The target is a bacterial DUF4406 domain-containing protein. Its binding site spans several helices and their neighboring loops, with hydrophobic side chains set among charged and polar ones.

Target sequence: MRVLDKLVYICHQYGGEDENKKRVTNLVKNLVQAYPNYCFLSPIHATGFFYHDISYERGMEHCLTLLDLCDEMWLFGNKSMSKGCMIEKDYCERYKIPVVDRGEYIE

Starting design, a 93-residue minibinder: PSLAERLAEMILQAYDEHDAELFAEIEKKVKEAVEKNLLSEKDKKIIKEALEKGQSRIAYLSYQGDPVADKIWEIILKIFQLISGGKLKPNYH

The predicted pose of the binder on its target:
């Protein structure tokens, strides 16, 4: 039995860029207001601070481990230009994790 | 079939054949079509949707070290940039 209804993985481009982290911070602040019964997990905030300290492959292992815990993944941002987002999308397809495309946003 | 539909068919064939050289030819044709203003926004959406159909698998194969997938991934990004008017910026998440 869970306290909240769903754990949602936030898939968004990062590339080690602070601007992307800031965009996700603002995005998730809005999501928690709009969906008071959902929990949102940002891999950027959970793993981003060691992005430059380990290999890309090791970083992706952390992200995919976190994704395995989630009920579904929501896609945001310029996902088609992000290899990490596309790896996560392929993972969800292979392991039957629902994917919700929230569309590209333009600031 | 329209130009956009023919390009989309070539994209799907290039994914199926795992053919980086065919993707390079597609990039050239898309670049020429954009330069000549031959693609409507609807046409660009057709091309975008075709690219998206195999993109996640290419990303996975590139992540696993497949050098052909590395080349295909880079070309896919260039095609996305061409049809977006150069507004999109690659991020290697």
């Amino acid at each position: 039995m869970r306290v909240l209804d769903k754990l949602v993985y936030i898939c968004h481009q990062y590339g080690g860029e602070d601007e992307n982290k800031k965009r996700v911070t603002n995005l998730v602040k809005n999501l928690v207001q709009a969906y008071p019964n959902y929990c949102f997990l940002s891999p950027i905030h959970a793993t981003g601070f060691f992005y430059h300290d380990i290999s890309y492959e090791r970083g992706m292992e952390h992200c995919l481990t976190l994704l395995d815990l989630c009920d579904e993944m929501w896609l945001f941002g310029n996902k088609s230009m992000s290899k990490g987002c596309m790896i996560e999308k392929d993972y969800c397809e292979r392991y039957k994790i629902p994917v919700v495309d929230r569309g590209e946003y333009i600031e | 079939p329209s130009l956009a539909e023919r390009l989309a068919e070539m994209i799907l064939q290039a994914y199926d054949e795992h053919d980086a050289e065919l993707f390079a030819e597609i990039e050239k044709k898309v670049k020429e079509a954009v330069e000549k203003n031959l693609l409507s926004e609807k046409d660009k959406k057709i091309i975008k949707e075709a690219l998206e159909k195999g993109q996640s698998r290419i990303a996975y194969l590139s992540y696993q070290g497949d050098p052909v997938a590395d080349k295909i991934w880079e070309i896919i990004l260039k095609i996305f940039q061409l049809i977006s008017g150069g507004k999109l910026k690659p991020n290697y998440h």

The binder's helix 3 lies along target Met86, Ile87 and Asp90, its helix 4 covers target Ser80 to Lys83, and its C-terminal loop pairs with the backbone of target Met81 and Lys83. Each mutant is made from the best design so far, the incumbent, and compared with it. All structures and outcomes come from computation, and none has been measured in the laboratory.

His93→Ser, at the tip of the binder's loop, performs about as well as the incumbent in silico. Histidine rests against target Met60 and Gly84 and hydrogen-bonds to Glu88, whereas serine only grazes target Tyr51 and Tyr56. Binder Asn91 also loses its backbone bond to target Lys83. The contacts do not explain why these losses cost so little, and the starting design stays.

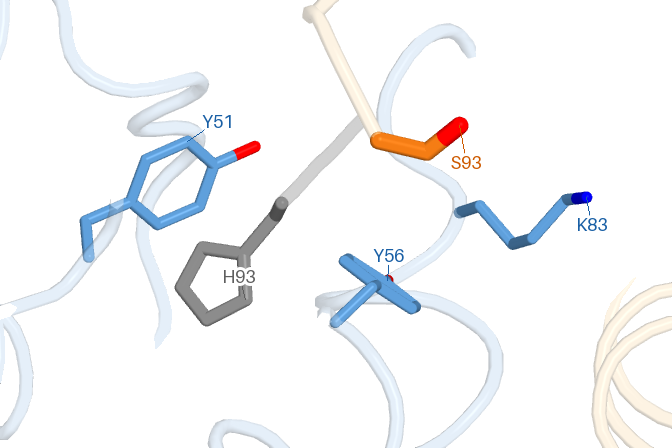
His93→Ser near target Tyr51, Tyr56 and Lys83, with the old binder laid onto the new pose, the old side chain gray, the new one orange and target residues blue. These views use one predicted model apiece and draw its polar contacts as dashes; the discussion ignores those that don't recur across predictions.

Tyr63→Trp, in helix 3, leaves predicted binding essentially unchanged. Tyrosine lies against target Glu57, Met60 and Ile87, and the larger indole keeps these partners while reaching Tyr56, Glu61 and Leu64. Touching more of the target brings no evident benefit here, so tyrosine is retained.

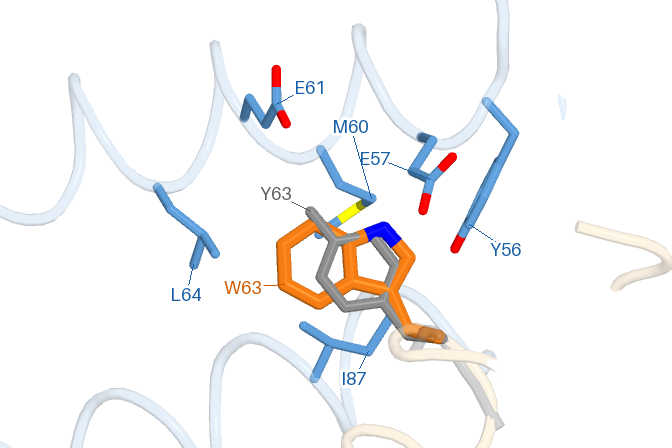
Tyr63→Trp among target Tyr56, Glu57, Met60, Glu61, Leu64 and Ile87.

Leu77→Asp, in helix 4, underperforms by a wide margin in silico. Leucine sits against target Met81, but the aspartate mutant has no reliably predicted binding arrangement. The likely reason is that a carboxylate would have to shed water beside a nonpolar methionine that offers nothing in return. Leucine stays.

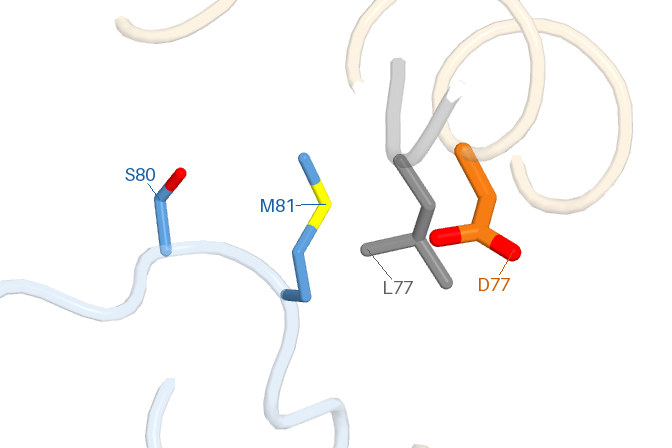
Leu77→Asp beside target Ser80 and Met81.

With Phe80→Ile, also in helix 4, predicted binding is about level with the incumbent's. The ring touches target Ser80 and Met81, while isoleucine reaches only Met81. Hydrophobic contact with that methionine may be all this position needs to supply. The change is not adopted.

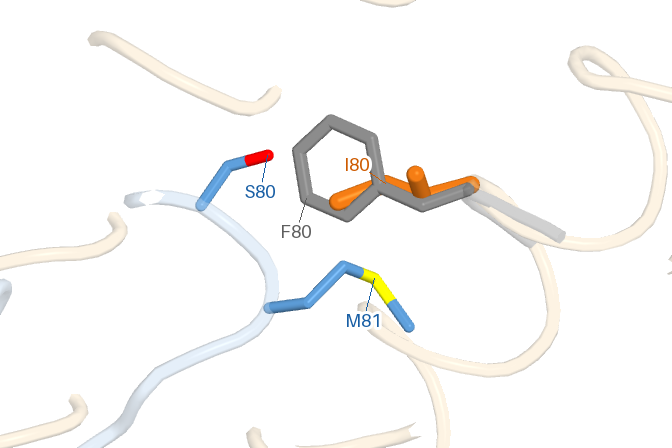
Phe80→Ile beside target Ser80 and Met81.

Gln55→Trp, Arg57→Asn and Ala59→Gly, made together in helix 3, give much weaker predicted binding. In the incumbent, Gln55 hydrogen-bonds to the backbone of target Ser80, Arg57 forms a salt bridge with target Asp90, and Ala59 meets target Met86. The mutant cannot be placed on the target with confidence and is dropped. Added bulk, a lost charge and a helix-destabilizing glycine are all plausible causes that cannot be separated here.

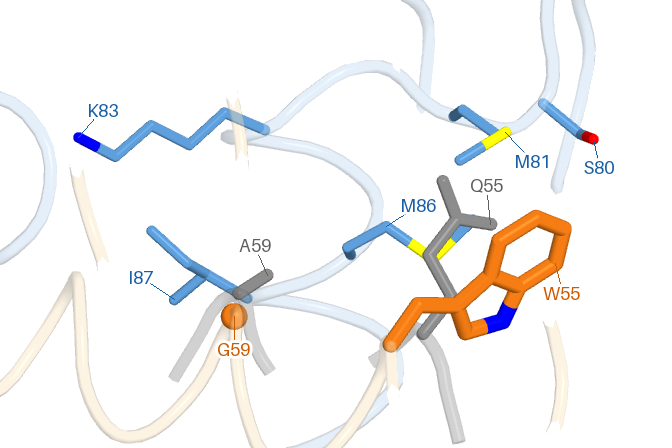
Gln55→Trp and Ala59→Gly near target Ser80, Met86 and Ile87.

Asn91→Phe, in the loop, outperforms the incumbent in silico. Asparagine touches target Gln13, whereas phenylalanine spreads across target Gln13, Tyr14, Glu17 and Ser82, preserving the backbone bonds to Met81 and Lys83. Binder Lys89 also gains a salt bridge with target Glu17. The broad ring probably covers surface that asparagine leaves open and helps seat the loop. This mutant becomes the incumbent.

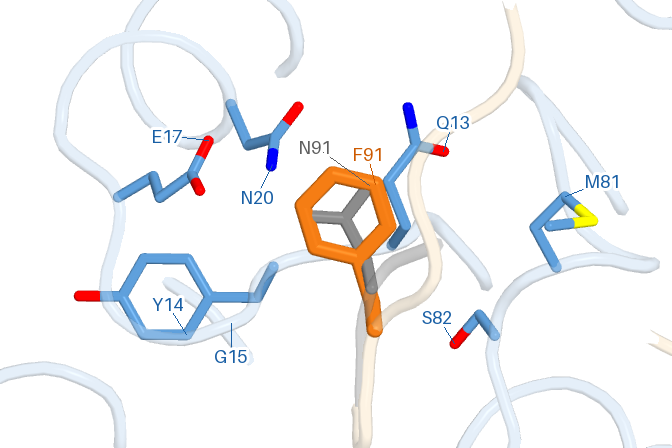
Asn91→Phe among target Gln13, Tyr14, Glu17, Met81 and Ser82.

Combining Leu77→Tyr and Phe80→Met in helix 4 with Phe91→Arg in the loop greatly weakens predicted binding. Both new helix residues still reach target Met81, although binder Gln81 and Pro90 no longer do. Arginine gives up the ring's packing and the backbone pairing, merely brushing target Met81 and Lys83. The disrupted loop is a reasonable suspect, but the helix changes may contribute, and none is kept.

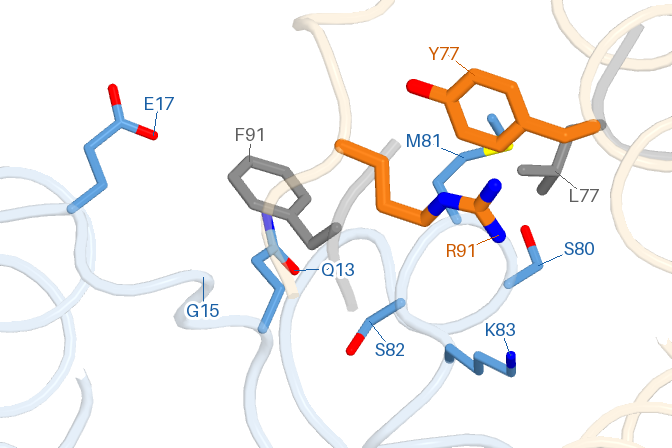
Phe91→Arg and Leu77→Tyr with target Gln13, Glu17, Met81 and Lys83.

The loop mutant Lys89→Gln underperforms in silico. Neutral glutamine cannot continue the salt bridge to target Glu17 and makes only glancing contact with target Asn78 and Met81. Binder Ala59 also loses touch with target Ile87, and binder Gln81 with target Met81. The charge pair appears to help hold the loop, and lysine remains.

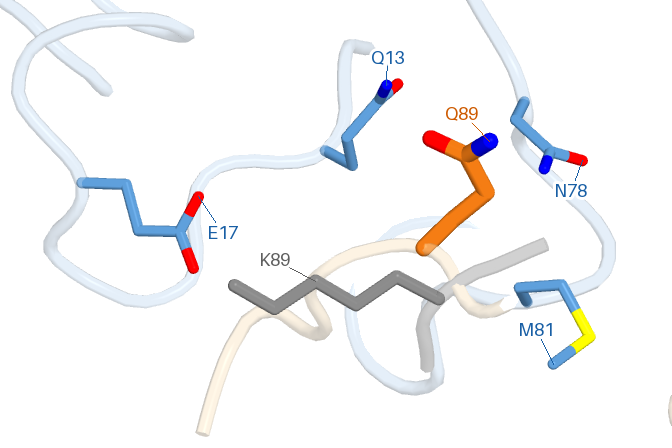
Binder Lys89→Gln near target Glu17, Asn78 and Met81.

Predicted binding is far weaker with Gln55→Arg in helix 3. The incumbent's glutamine hydrogen-bonds to both backbone and side chain of target Ser80 and leans on Met86. Arginine finds the backbone of target Asn78 and Ser80, but binder Lys48 loses its salt bridge to target Glu104, and binder Ser56 its hydrogen bond to target Glu93. Accommodating the longer side chain may shift the helix, and the change is rejected.

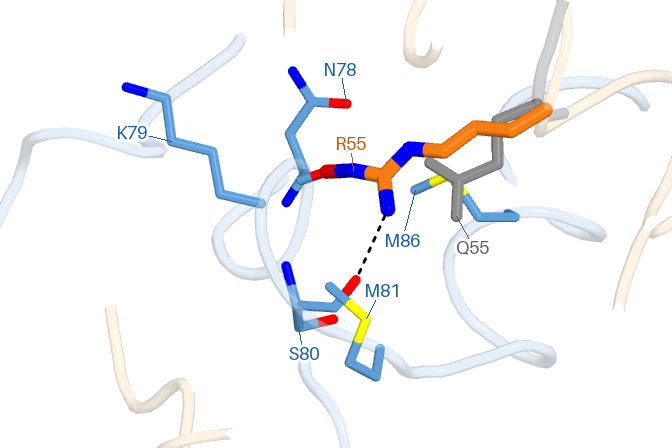
Gln55→Arg beside target Asn78, Ser80 and Met86.

Gln55→Tyr, at the same position, also underperforms heavily in silico. The ring lies against target Ser80 and Met86 without glutamine's hydrogen bonds, and binder Ser56 again loses its bond to target Glu93. Together with the arginine and tryptophan mutants, this suggests a site suited to a polar side chain of modest size. Glutamine stays.

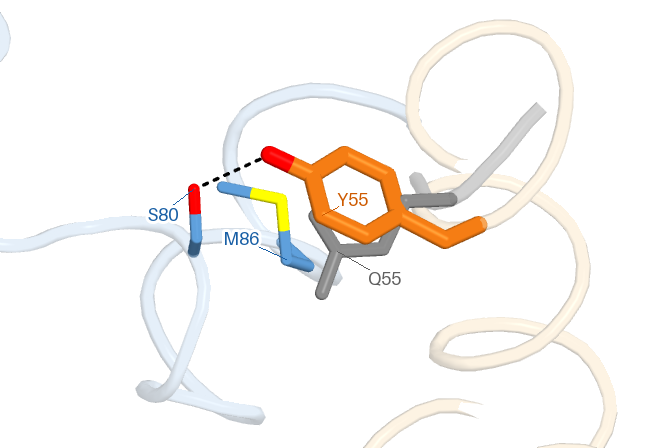
Gln55→Tyr beside target Ser80 and Met86.

A mutant carrying Tyr63→Ile in helix 3, Trp73→Tyr in helix 4 and His93→Tyr in the loop falls far below the incumbent in silico. Beforehand, Tyr63 covers target Met60 and Ile87, Trp73 covers target Ser82, Lys83 and Met86, and the His93 backbone bonds to target Tyr14 and Ser82. Afterward, no dependable complex is predicted. Shrinking the helix aromatics could remove important packing, though the terminal tyrosine may share the blame. All are discarded.

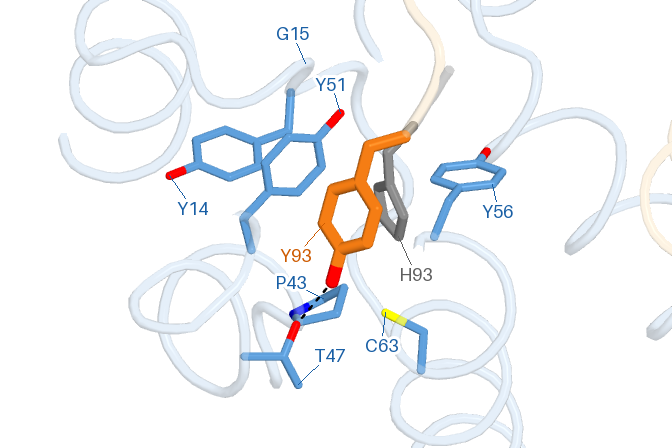
His93→Tyr near target Tyr14, Gly15, Tyr51 and Tyr56.

Ala59→Met, in helix 3, makes predicted binding much weaker. Alanine's methyl group fits against target Met86 and Ile87, and with methionine the binder finds no convincing placement. The helix probably approaches too closely here to admit a long side chain, even a hydrophobic one. Alanine is retained.

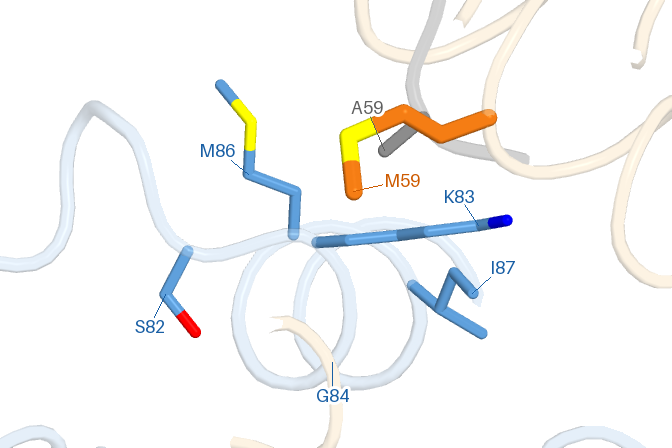
Ala59→Met near target Lys83, Met86 and Ile87.

Lys48→Tyr in helix 3, joined by Leu88→Ile and His93→Tyr in the loop, underperforms severely in silico. Tyr48 trades the salt bridge with target Glu104 for a hydrogen bond to target Ser80. Ile88 keeps target Met81 but exchanges Ile106 for Asn78. Tyr93 loses the backbone bonds to target Tyr14 and Ser82, and binder Lys89 parts from target Glu17. The lost polar links could explain the decline without identifying which change is responsible. The incumbent stands.

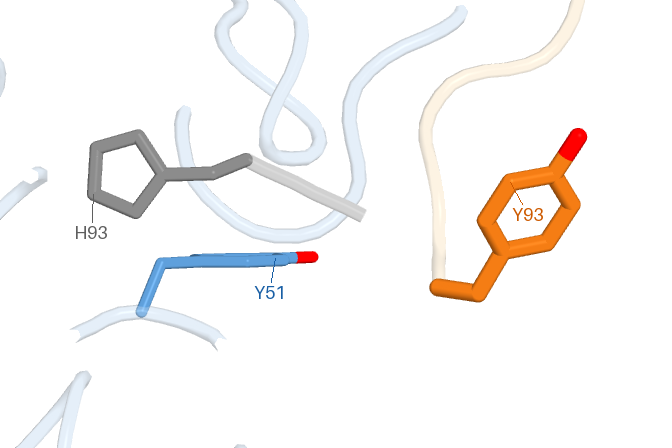
His93→Tyr beside target Tyr51, with the old binder laid onto the new pose.

Glu52→Val in helix 3, Asp70→Glu in helix 4 and Phe91→Tyr in the loop together make little difference to predicted binding. Valine removes a negative charge near target Glu104, and position 70 gives up a marginal contact with target Lys83. Tyr91 keeps phenylalanine's contacts and adds a hydrogen bond to target Glu17. Either ring therefore seems acceptable, but the apparent gains yield no net advantage, and nothing is carried forward.

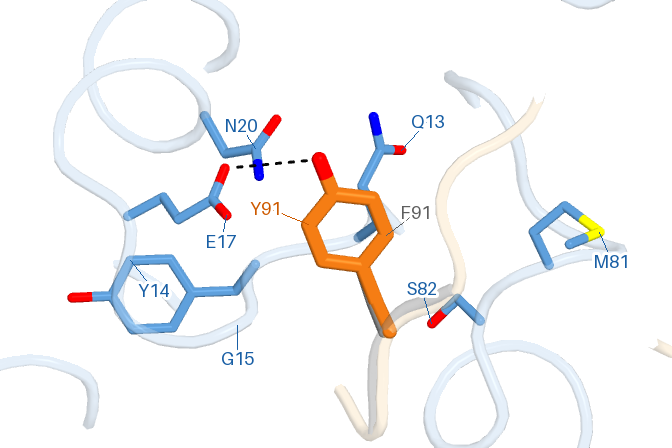
Phe91→Tyr among target Gln13, Tyr14, Glu17 and Ser82.

Ser62→Thr and Tyr63→Trp in helix 3, with Leu88→Tyr in the loop, weaken predicted binding. Threonine loses serine's hydrogen bond to target Lys83, tryptophan adds contact with target Leu64, and Tyr88 meets target Asn78 instead of Ile106. Because Tyr63→Trp alone is neutral in the starting design, suspicion falls more on positions 62 and 88, though neither is isolated. The mutant is set aside.

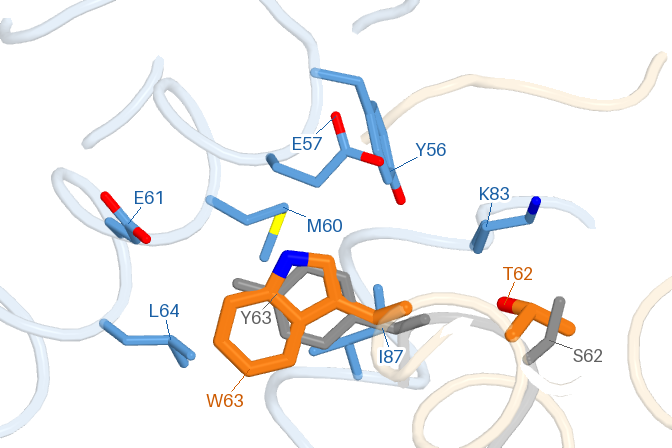
Tyr63→Trp and Ser62→Thr with target Glu57, Met60, Leu64, Lys83 and Ile87.

His93→Ser, now made in the loop containing Phe91, outperforms the incumbent in silico. Serine preserves the backbone bonds to target Tyr14 and Ser82, adds a hydrogen bond to the backbone of target Gly15, and both touches and hydrogen-bonds to target Tyr51. Binder Phe91 loses contact with target Tyr14, but the mutant still becomes the incumbent. The same change is neutral alongside binder Asn91, so Phe91 probably positions the terminus where a small hydroxyl side chain can find partners. A change's value can thus depend on its neighbors.

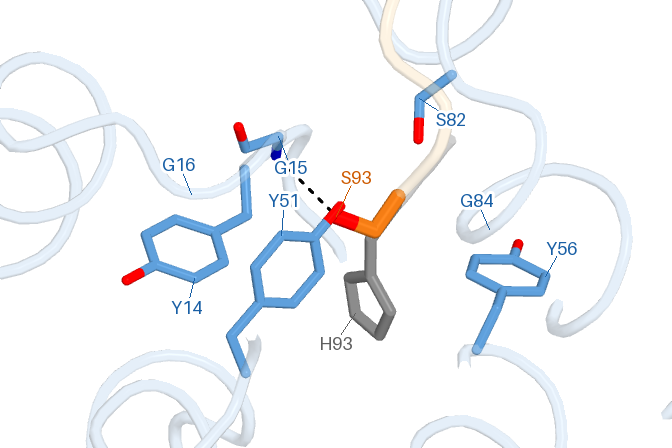
His93→Ser among target Tyr14, Gly15, Tyr51 and Ser82.

Gln64→Lys in helix 3, Leu77→Met in helix 4 and Tyr92→Leu in the loop jointly give stronger predicted binding. Position 64 has no persistent target partner before or after, and methionine meets target Met81 just as leucine does. Leu92, like tyrosine, lies against target Tyr56 and Lys83 and bonds through its backbone to target Tyr56 and Gly84. Binder Gln81 loses contact with target Met81. These contacts do not explain the gain, and the changes enter the incumbent as a group.

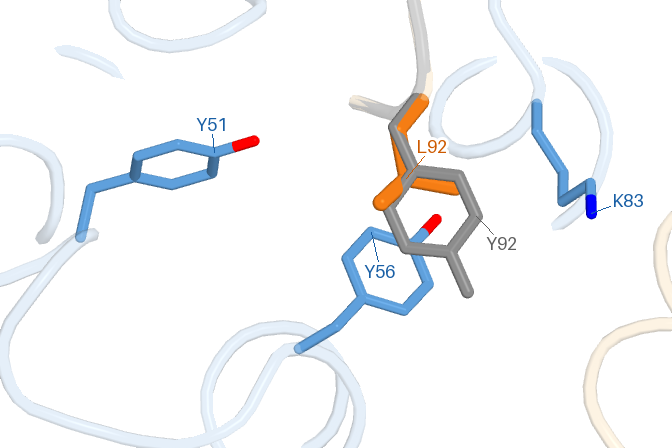
Tyr92→Leu near target Tyr51, Tyr56 and Lys83.

Lys89→Glu, in the binder's loop, underperforms in silico. The salt bridge to target Glu17 disappears, leaving glutamate only faint contact with target Met81. Neutralizing and reversing this charge both weaken predicted binding, which supports a role for the ion pair. Lysine is kept.

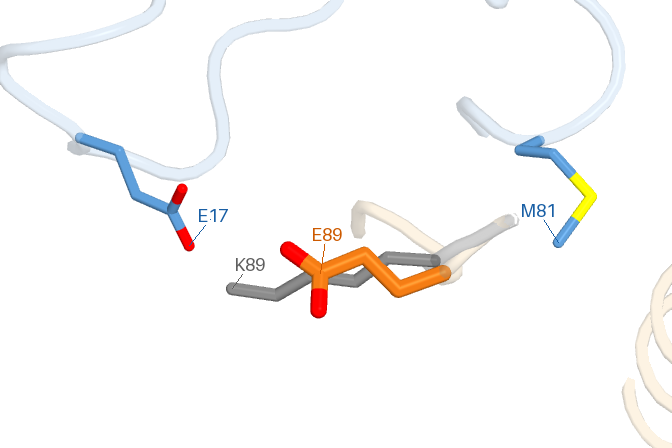
Binder Lys89→Glu with target Glu17 and Met81.

The best design overall carries Gln64→Lys, Leu77→Met, Asn91→Phe, Tyr92→Leu and His93→Ser. It far outperforms the starting design in silico, and its interface is predicted with confidence.

Final sequence: PSLAERLAEMILQAYDEHDAELFAEIEKKVKEAVEKNLLSEKDKKIIKEALEKGQSRIAYLSYKGDPVADKIWEIIMKIFQLISGGKLKPFLS

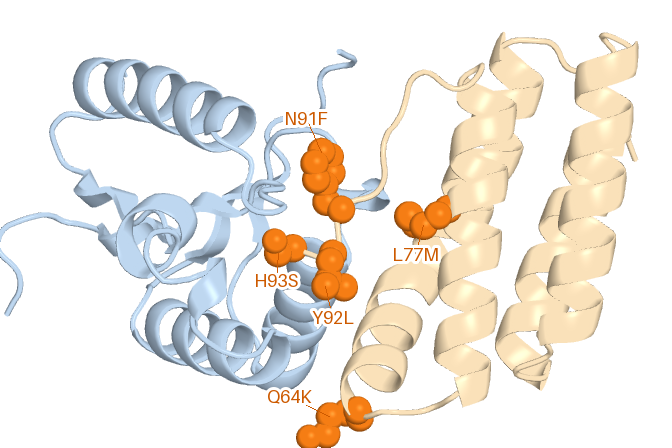
The whole final complex, with the target pale blue, the binder pale orange and side chains that differ from the start as orange spheres.

Against this target, the predictions favor a binder whose C-terminal loop pairs with the target backbone through positions 91 to 93. That loop does best with an aromatic ring at 91, a positive charge at 89 facing target Glu17 and, once the ring is present, a small hydroxyl side chain at 93. Around target Met81 they favor hydrophobic binder residues: methionine or leucine at 77, phenylalanine or isoleucine at 80, and leucine at 88.

Along helix 3, the predictions favor glutamine at 55 for target Ser80 and alanine at 59 for target Met86 and Ile87, and they accept tyrosine or tryptophan at 63. Binder Lys48, Arg57, Ser62 and Trp73 also seem worth preserving, although the evidence comes only from combined changes. The clearest things to avoid are bulk at binder positions 55 and 59, a negative charge at 77, and loss of the positive charge at 89.